The target is an RNA polymerase sigma-70 region 2 domain-containing protein from an unclassified Asticcacaulis, or possibly one domain of it: MPAIRLETDIATAKSSGRSVDALDILIARVAAGERPALTAIYHLMAGKMLALLLDVTPDRAAAEGVITATFVAIWRRAEDFQTFPGTASDWLFSILRDEAVTALGSLDALLPAHPRLRH

The starting binder is a 122-residue nanobody, numbered sequentially like the target: QVQLQESGGGSVQAGGSLKLSCAASGRTDLIDTIGWFRQAPGQDREFVATISKGGKTNYADSVKGRFTISRDNAKNTGYLQMNSLKPEDTAVYYCAALILRLGGPVIVKLYWGQGTQVTVSS

The predicted pose of the binder on its target:
Amino acid sequence: MPAIRLETDIATAKSSGRSVDALDILIARVAAGERPALTAIYHLMAGKMLALLLDVTPDRAAAEGVITATFVAIWRRAEDFQTFPGTASDWLFSILRDEAVTALGSLDALLPAHPRLRH
Amino acid sequence: QVQLQESGGGSVQAGGSLKLSCAASGRTDLIDTIGWFRQAPGQDREFVATISKGGKTNYADSVKGRFTISRDNAKNTGYLQMNSLKPEDTAVYYCAALILRLGGPVIVKLYWGQGTQVTVSS
């Protein structure tokens, strides 16, 4: 990751269920067509996504390709988040999982190691 | 730091209108996005609307066409005009302000107001 200093208060709004954080706002802005919001999501998430992918493939170029495809898909599908039953993080990782299956061909290798990639 | 204070909540009958305000103070020059969320009793807090510094807006499907978000950057205040109110709009409405800086070190920080009650009766 580039030099990133996150002053993120990820303290979620206290509720009886799903938490809301900066990712929720950023996904809404992506749905509105704002590229800086997509860049912010990339800075927050791409390192964690790469780490998860490298647990299931040694091919770094393929893993980076999956991340690229994931961010293209986030851009195209951001309006869908409004009806998604999980957190913003759950939604983002569901897209990563879809792209990883497409590119790497193994769903089972992703599920046992990383609960955030499960169905 | 940023502090947010909501106002303009209250009780109205179905079909009525309310205008919420969110006054920001503190380091307001860094606010990129103002948003509104709402929470009914026993429900998760849900997205209502956002507006960026550049004026781009996004709305939840449930409020599109009835609610309008706006901001006055000179007053550091966001607004939510709520028209054609329905009983299902009853909730505590929370203002949120996102600090987002992408040059140099990236900063992402979210601030919340205390909430203002909106009650819509049949």

The site is largely helical. Binder framework residues cover target Val20, Ile25 and Ala28, CDR1 meets Arg29, CDR2 reaches Glu34 and Gln82, and CDR3 lays aliphatic side chains along the surface from Pro36 to Leu44. All structures are computed, and every statement about binding rests on a predicted score rather than a measurement. Each variant is built on, and compared with, the best design so far, called the template.

The first variant has aspartate in place of Gly104, a CDR3 residue that grazes target Ala3. The substitution is predicted to strengthen binding. Asp104 only brushes target Arg5, but binder Pro105 now rests on Arg5 and Glu7, and binder Val106 forms a backbone hydrogen bond with Arg5. Replacing a flexible glycine with an acid near this arginine may settle the loop. Asp104 enters the template.

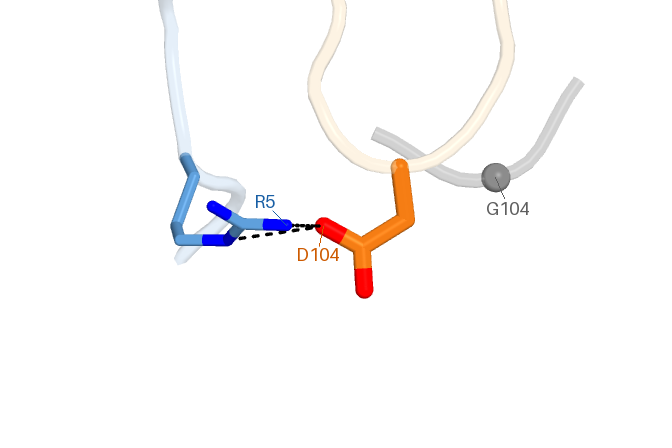
Aspartate in place of Gly104 beside target Arg5, with the old side chain gray, the new one orange and the target blue. Only one of the repeated predictions is pictured each time, with dashes for its possible hydrogen bonds; the discussion ignores those that don't recur across predictions.

Tyrosine in place of Asp32 alters a CDR1 residue that forms a salt bridge with target Arg29. The predicted effect is strongly negative, and no reliable complex emerges. A neutral ring cannot reproduce the charge pairing, which is the likely cost.

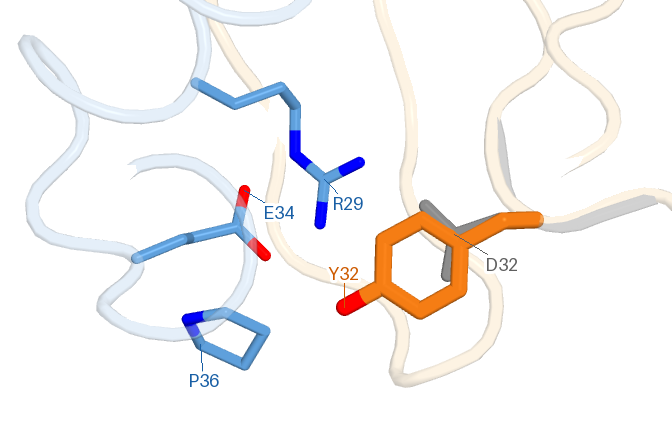
Tyrosine in place of Asp32, overlaid on the template's pose, with target Arg29, Glu34 and Pro36.

The next variant has tryptophan in place of Thr33 and methionine in place of Asn58. Thr33 touches target Ile25 and hydrogen-bonds to Arg29, while Asn58 touches Ala32 and bonds to the Ala28 backbone. The calculation strongly disfavors the pair and leaves the binder's placement uncertain. Crowding by the indole or the loss of either hydrogen bond could be responsible.

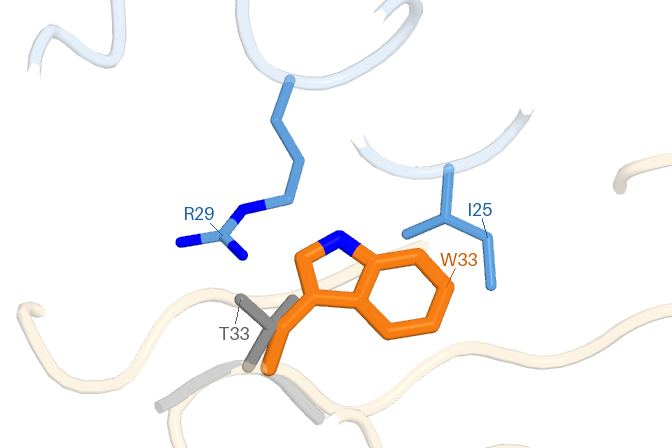
Tryptophan in place of Thr33, with target Ile25 and Arg29.

Tyrosine in place of Thr50 is combined with asparagine in place of Val106. Thr50 lightly touches target Ile25 and Arg29; Val106 lies against Ile4, Leu6 and His43, with backbone bonds to Arg5 and Glu7. This variant is inferior by the score. Tyr50 meets Arg29 and bonds to Glu34, but binder Ser52, Lys56 and Asn58 lose hydrogen bonds to the target. Asn106 trades the valine's contacts for a bond to the His43 backbone. The new polar contacts apparently fail to repay the losses.

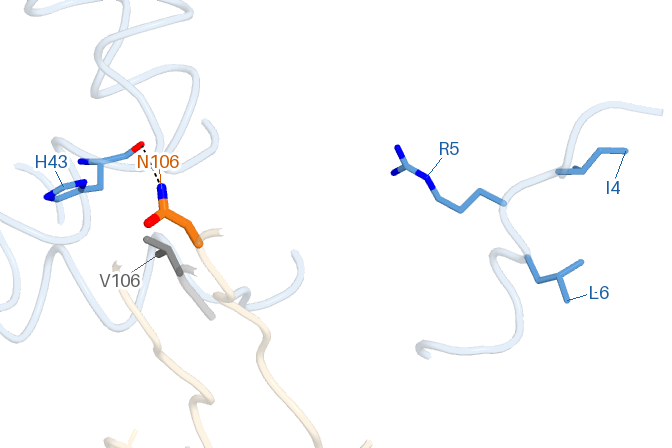
Asparagine in place of Val106, with target Ile4, Arg5, Leu6 and His43.

Within CDR2, glutamine in place of Ser52 accompanies asparagine in place of Thr57. The serine hydrogen-bonds to target Glu34, and the threonine skims Ala32. Together they are predicted to weaken binding greatly, and the model finds no dependable arrangement. Glutamine may be too long to preserve the serine's bond, although Asn57 could also contribute.

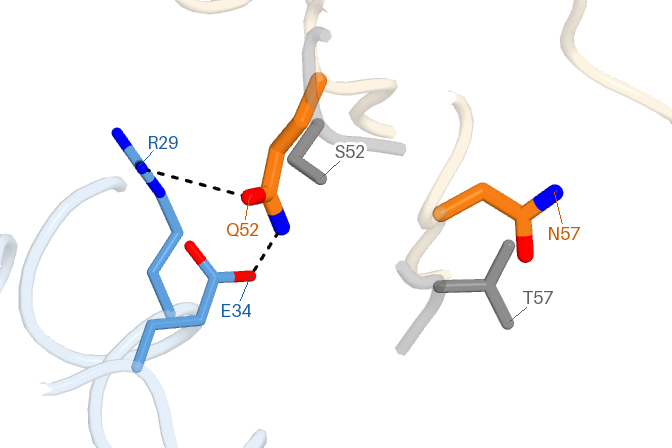
Glutamine in place of Ser52 and asparagine in place of Thr57, with target Arg29 and Glu34.

Another variant carries isoleucine in place of Leu102 and phenylalanine in place of Leu110. Leu102 covers target Pro36, Thr39 and Ala40, and Leu110 covers Asp21, Ala22 and Ile25. The pair is predicted to destabilize the complex severely, leaving its geometry unresolved. Both replacements are hydrophobic, suggesting that shape matters at one or both positions.

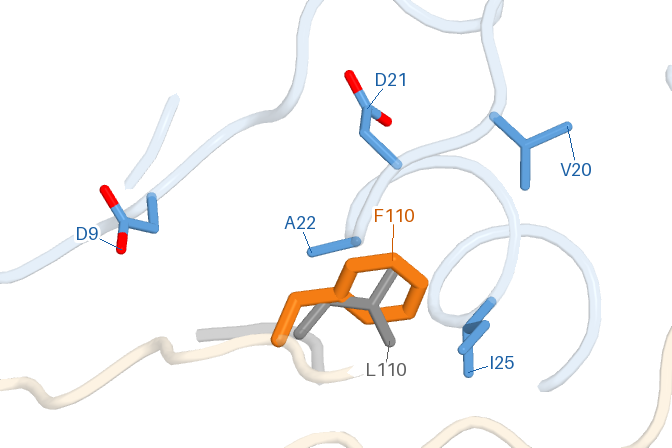
Phenylalanine in place of Leu110, overlaid on the template's pose, with target Asp9, Val20, Asp21, Ala22 and Ile25.

Glutamine in place of Gly54 is paired with aspartate in place of Pro105. The glycine has no persistent target contact, whereas the proline rests on Arg5 and Glu7. The result is far inferior by the score, with no trustworthy docking. Losing proline may loosen CDR3, and aspartate may repel target Glu7, but the effect of Gln54 cannot be separated.

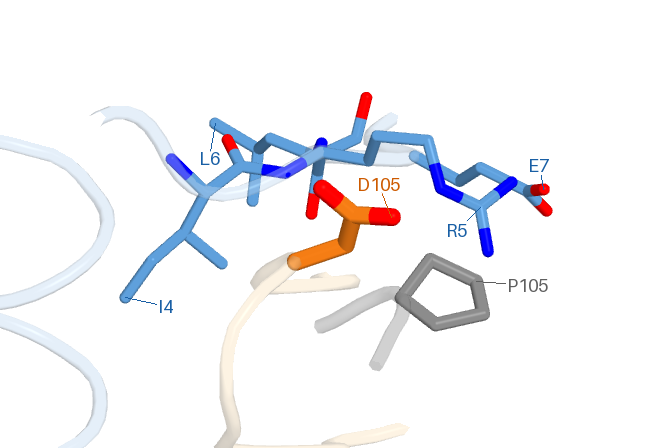
Aspartate in place of Pro105, overlaid on the template's pose, with target Ile4, Arg5, Leu6 and Glu7.

Arginine in place of Asp104 reverses the charge of a residue that brushes target Arg5. Predicted binding weakens sharply, and the binder cannot be placed with confidence. Repulsion between the arginines would fit both this result and the earlier gain with aspartate.

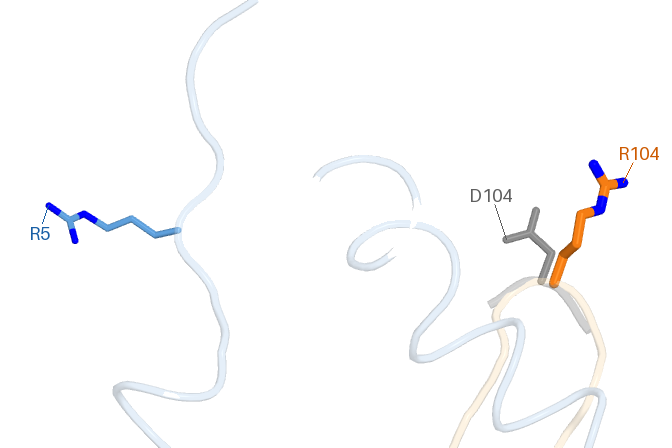
Arginine in place of Asp104, with target Arg5.

The adjacent position receives phenylalanine in place of Gly103, which lies at the edge of target Ile4. The predicted effect is negative. The ring finds no lasting partner, and binder Leu100, Pro105 and Val106 lose contact with target Ala40, Glu7 and Ile4, respectively. Glycine probably permits a loop conformation that positions these neighbors.

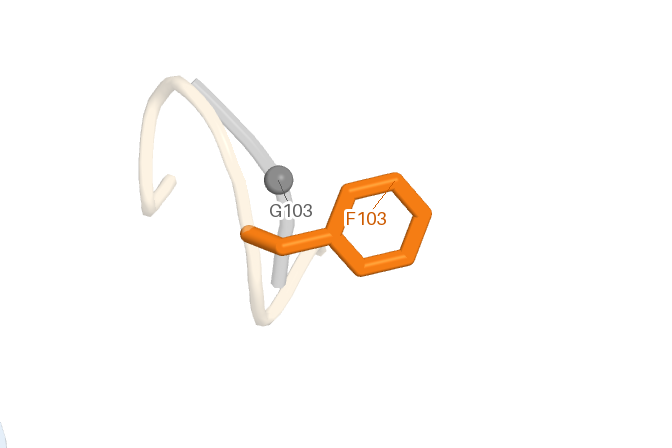
Phenylalanine in place of Gly103, with no target residue near enough to be drawn.

Isoleucine in place of Leu100, which contacts target Ala40, comes with tyrosine in place of Pro105, which contacts Arg5 and Glu7. This combination is heavily disfavored by the calculation and yields no credible binding mode. Removing the proline's backbone constraint is again a possible cause, as is isoleucine's different branching.

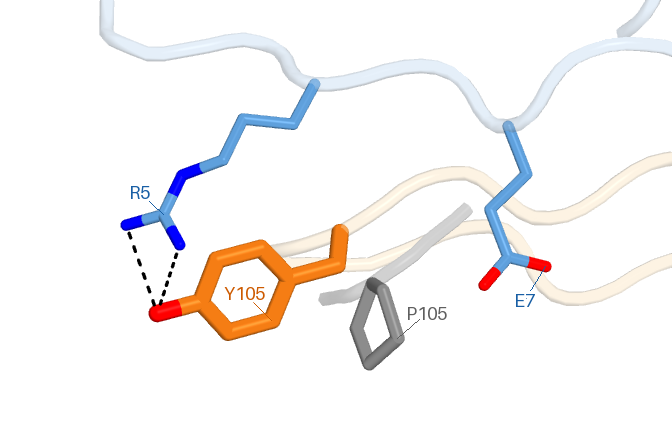
Tyrosine in place of Pro105, with target Arg5 and Glu7.

A further CDR3 variant has glutamine in place of Asp104, near target Arg5, and lysine in place of Val106, against Ile4, Leu6 and His43. It is predicted to destabilize the complex markedly, and its contacts cannot be assigned. The pair removes an acid near Arg5 and puts a charge into a largely nonpolar contact; either could be costly.

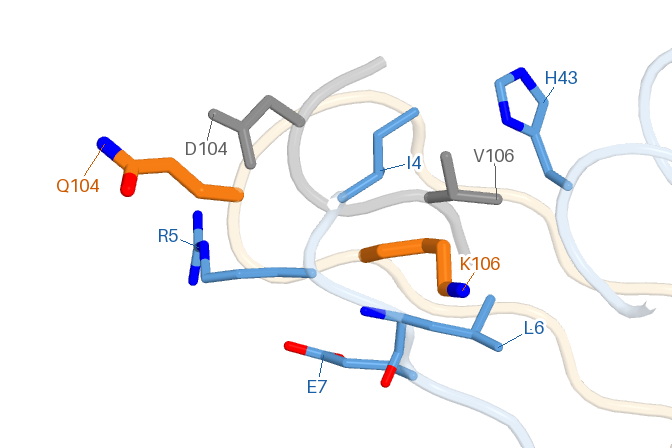
Lysine in place of Val106 and glutamine in place of Asp104, overlaid on the template's pose, with target Ile4, Arg5, Leu6, Glu7 and His43.

Phenylalanine in place of Leu102 is tested with leucine in place of Ile107. Leu102 sits on target Pro36, Thr39 and Ala40, while Ile107 only grazes Glu7. The score falls steeply, and the binder's orientation becomes uncertain. Leucine may fit the helical surface best, though neither replacement at position 102 is tested alone.

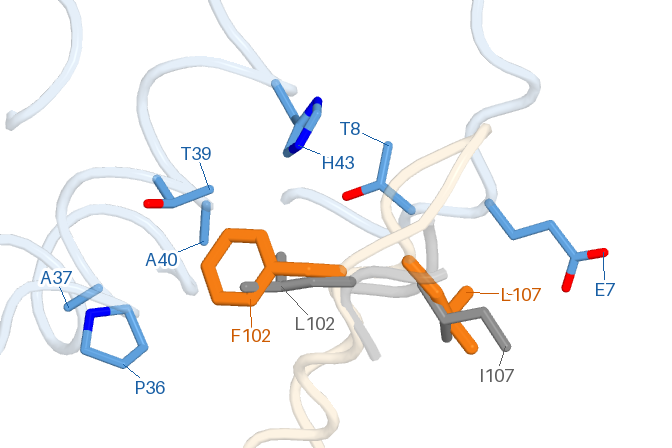
Phenylalanine in place of Leu102 and leucine in place of Ile107, overlaid on the template's pose, with target residues including Glu7, Pro36, Thr39 and Ala40.

Glutamine in place of Ser52, the hydrogen-bond partner of target Glu34, returns alongside arginine in place of Lys109, which lies against Thr8 and Asp9. The predicted effect is strongly negative, without a well-defined complex. Gln52 is common to this variant and the earlier pairing with Asn57, making it the likelier cause without proving it.

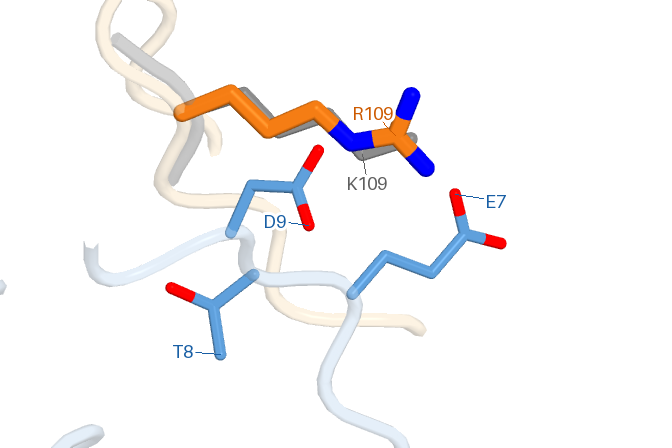
Arginine in place of Lys109, overlaid on the template's pose, with target Glu7, Thr8 and Asp9.

Arginine in place of Leu110 changes the residue covering target Asp21, Ala22 and Ile25. On its own, it is predicted to weaken binding greatly, and no convincing interface is modelled. Despite the nearby aspartate, this patch appears to need a compact nonpolar partner.

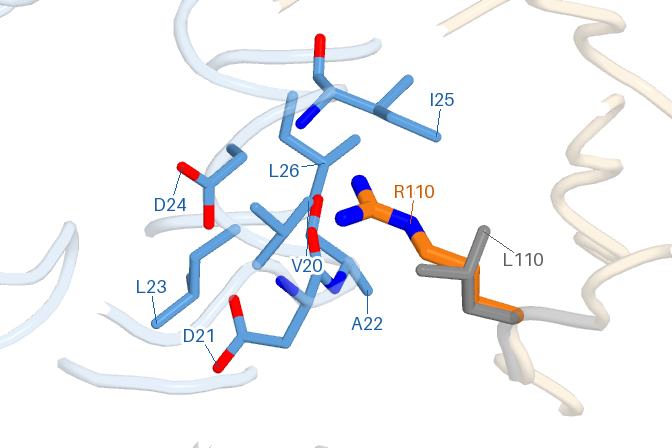
Arginine in place of Leu110, overlaid on the template's pose, with target Val20 through Leu26.

Phenylalanine in place of Ile107 enlarges a side chain only marginally in contact with target Glu7. The variant is far inferior by the score and docks unreliably. So slight a contact does not explain the result; the β-branched isoleucine may help shape the loop.

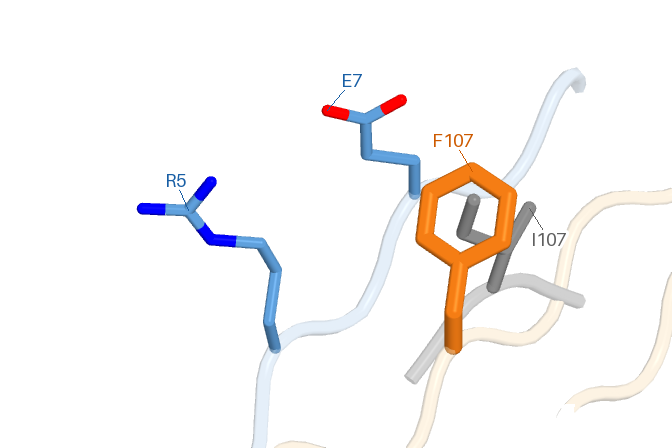
Phenylalanine in place of Ile107, with target Arg5 and Glu7.

Tyrosine in place of Asn58 is combined with leucine in place of Lys109. Asn58 touches target Ala32 and bonds to the Ala28 backbone, while Lys109 contacts Thr8 and Asp9. The pair is predicted to strengthen binding greatly. Tyr58 spreads over target Ala28, Ala31, Ala32, Glu79 and Gln82, and hydrogen-bonds to Gln82. Leu109 only skims Thr8 and Asp9. Binder Pro105 loses target Glu7, and Val106 loses Ile4 and its backbone bond to Arg5. A ring covering exposed alanines, with a polar tip for glutamine, plausibly explains the gain, but neither substitution is isolated. Both enter the template.

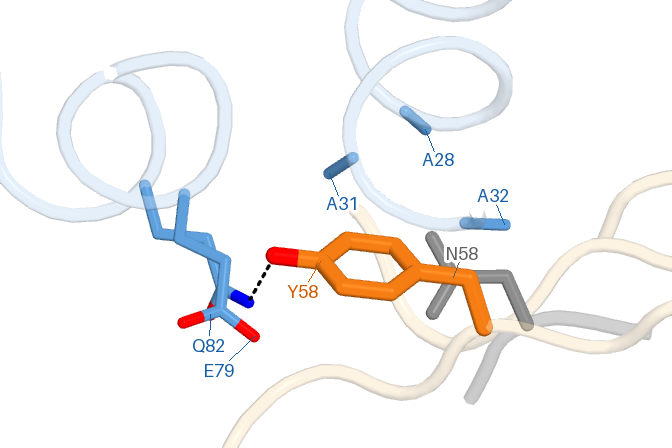
Tyrosine in place of Asn58, with target Ala28, Ala31, Ala32, Glu79 and Gln82.

On this template, arginine in place of Lys56 is paired with aspartate in place of Leu110. Lys56 lies against target Ala32 and Glu34, and Leu110 against Asp21, Ala22 and Ile25. The calculation strongly disfavors the variant and cannot settle on a complex. Asp110 would remove nonpolar contact and bring like charge near target Asp21, although Arg56 may share the cost.

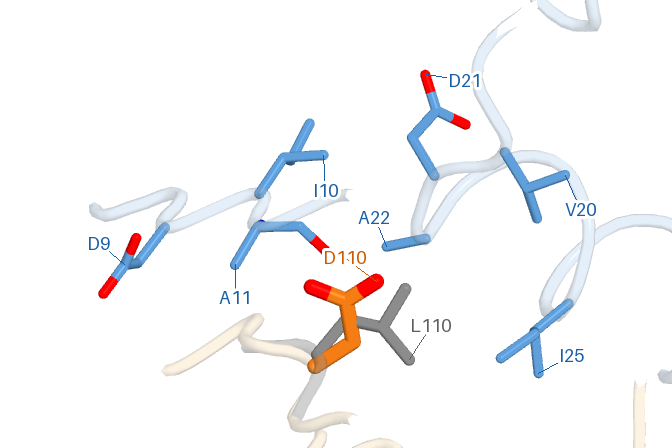
Aspartate in place of Leu110, overlaid on the template's pose, with target residues including Asp21, Ala22 and Ile25.

The best design therefore carries Asp104, Tyr58 and Leu109. It is far superior to the start by the score, with a moderately confident predicted interface: QVQLQESGGGSVQAGGSLKLSCAASGRTDLIDTIGWFRQAPGQDREFVATISKGGKTYYADSVKGRFTISRDNAKNTGYLQMNSLKPEDTAVYYCAALILRLGDPVIVLLYWGQGTQVTVSS

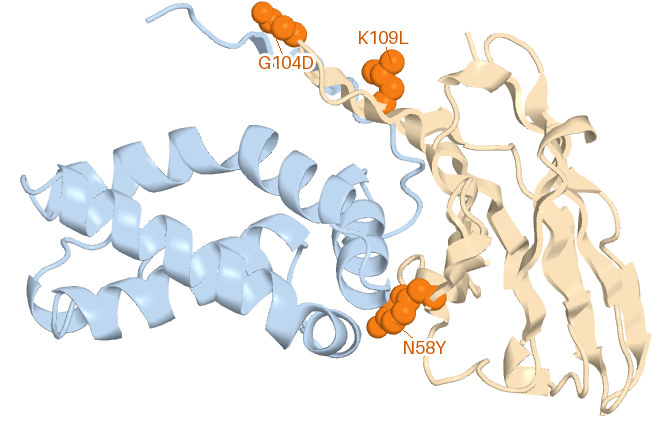
The final complex, with the target pale blue, the binder pale orange and the side chains that differ from the start as orange spheres.

For this target, the predictions favor a broad, mostly nonpolar interface. Binder Phe37, Phe47, Leu98, Leu110 and Trp112 cover the region from target Val20 to Ala28, while Leu100, Leu102, Val106 and Val108 follow the helix from Pro36 to Leu44. Tyrosine at binder position 58, tested only with Leu109, appears to suit the alanine patch and target Gln82, which also bonds to the backbone of binder Tyr59 and Asp61. Aspartate is preferred at binder position 104, near target Arg5, and over tyrosine at position 32, although that salt bridge is not among the final contacts. The predictions also favor keeping the binder's small Thr33 and Ser52, and Gly103, Pro105 and Ile107, which probably shape CDR3. The clearest things to avoid are arginine at 104 or 110 and phenylalanine at 103 or 107; paired variants also caution against polar residues at 106 and reshaping the CDR3 leucines.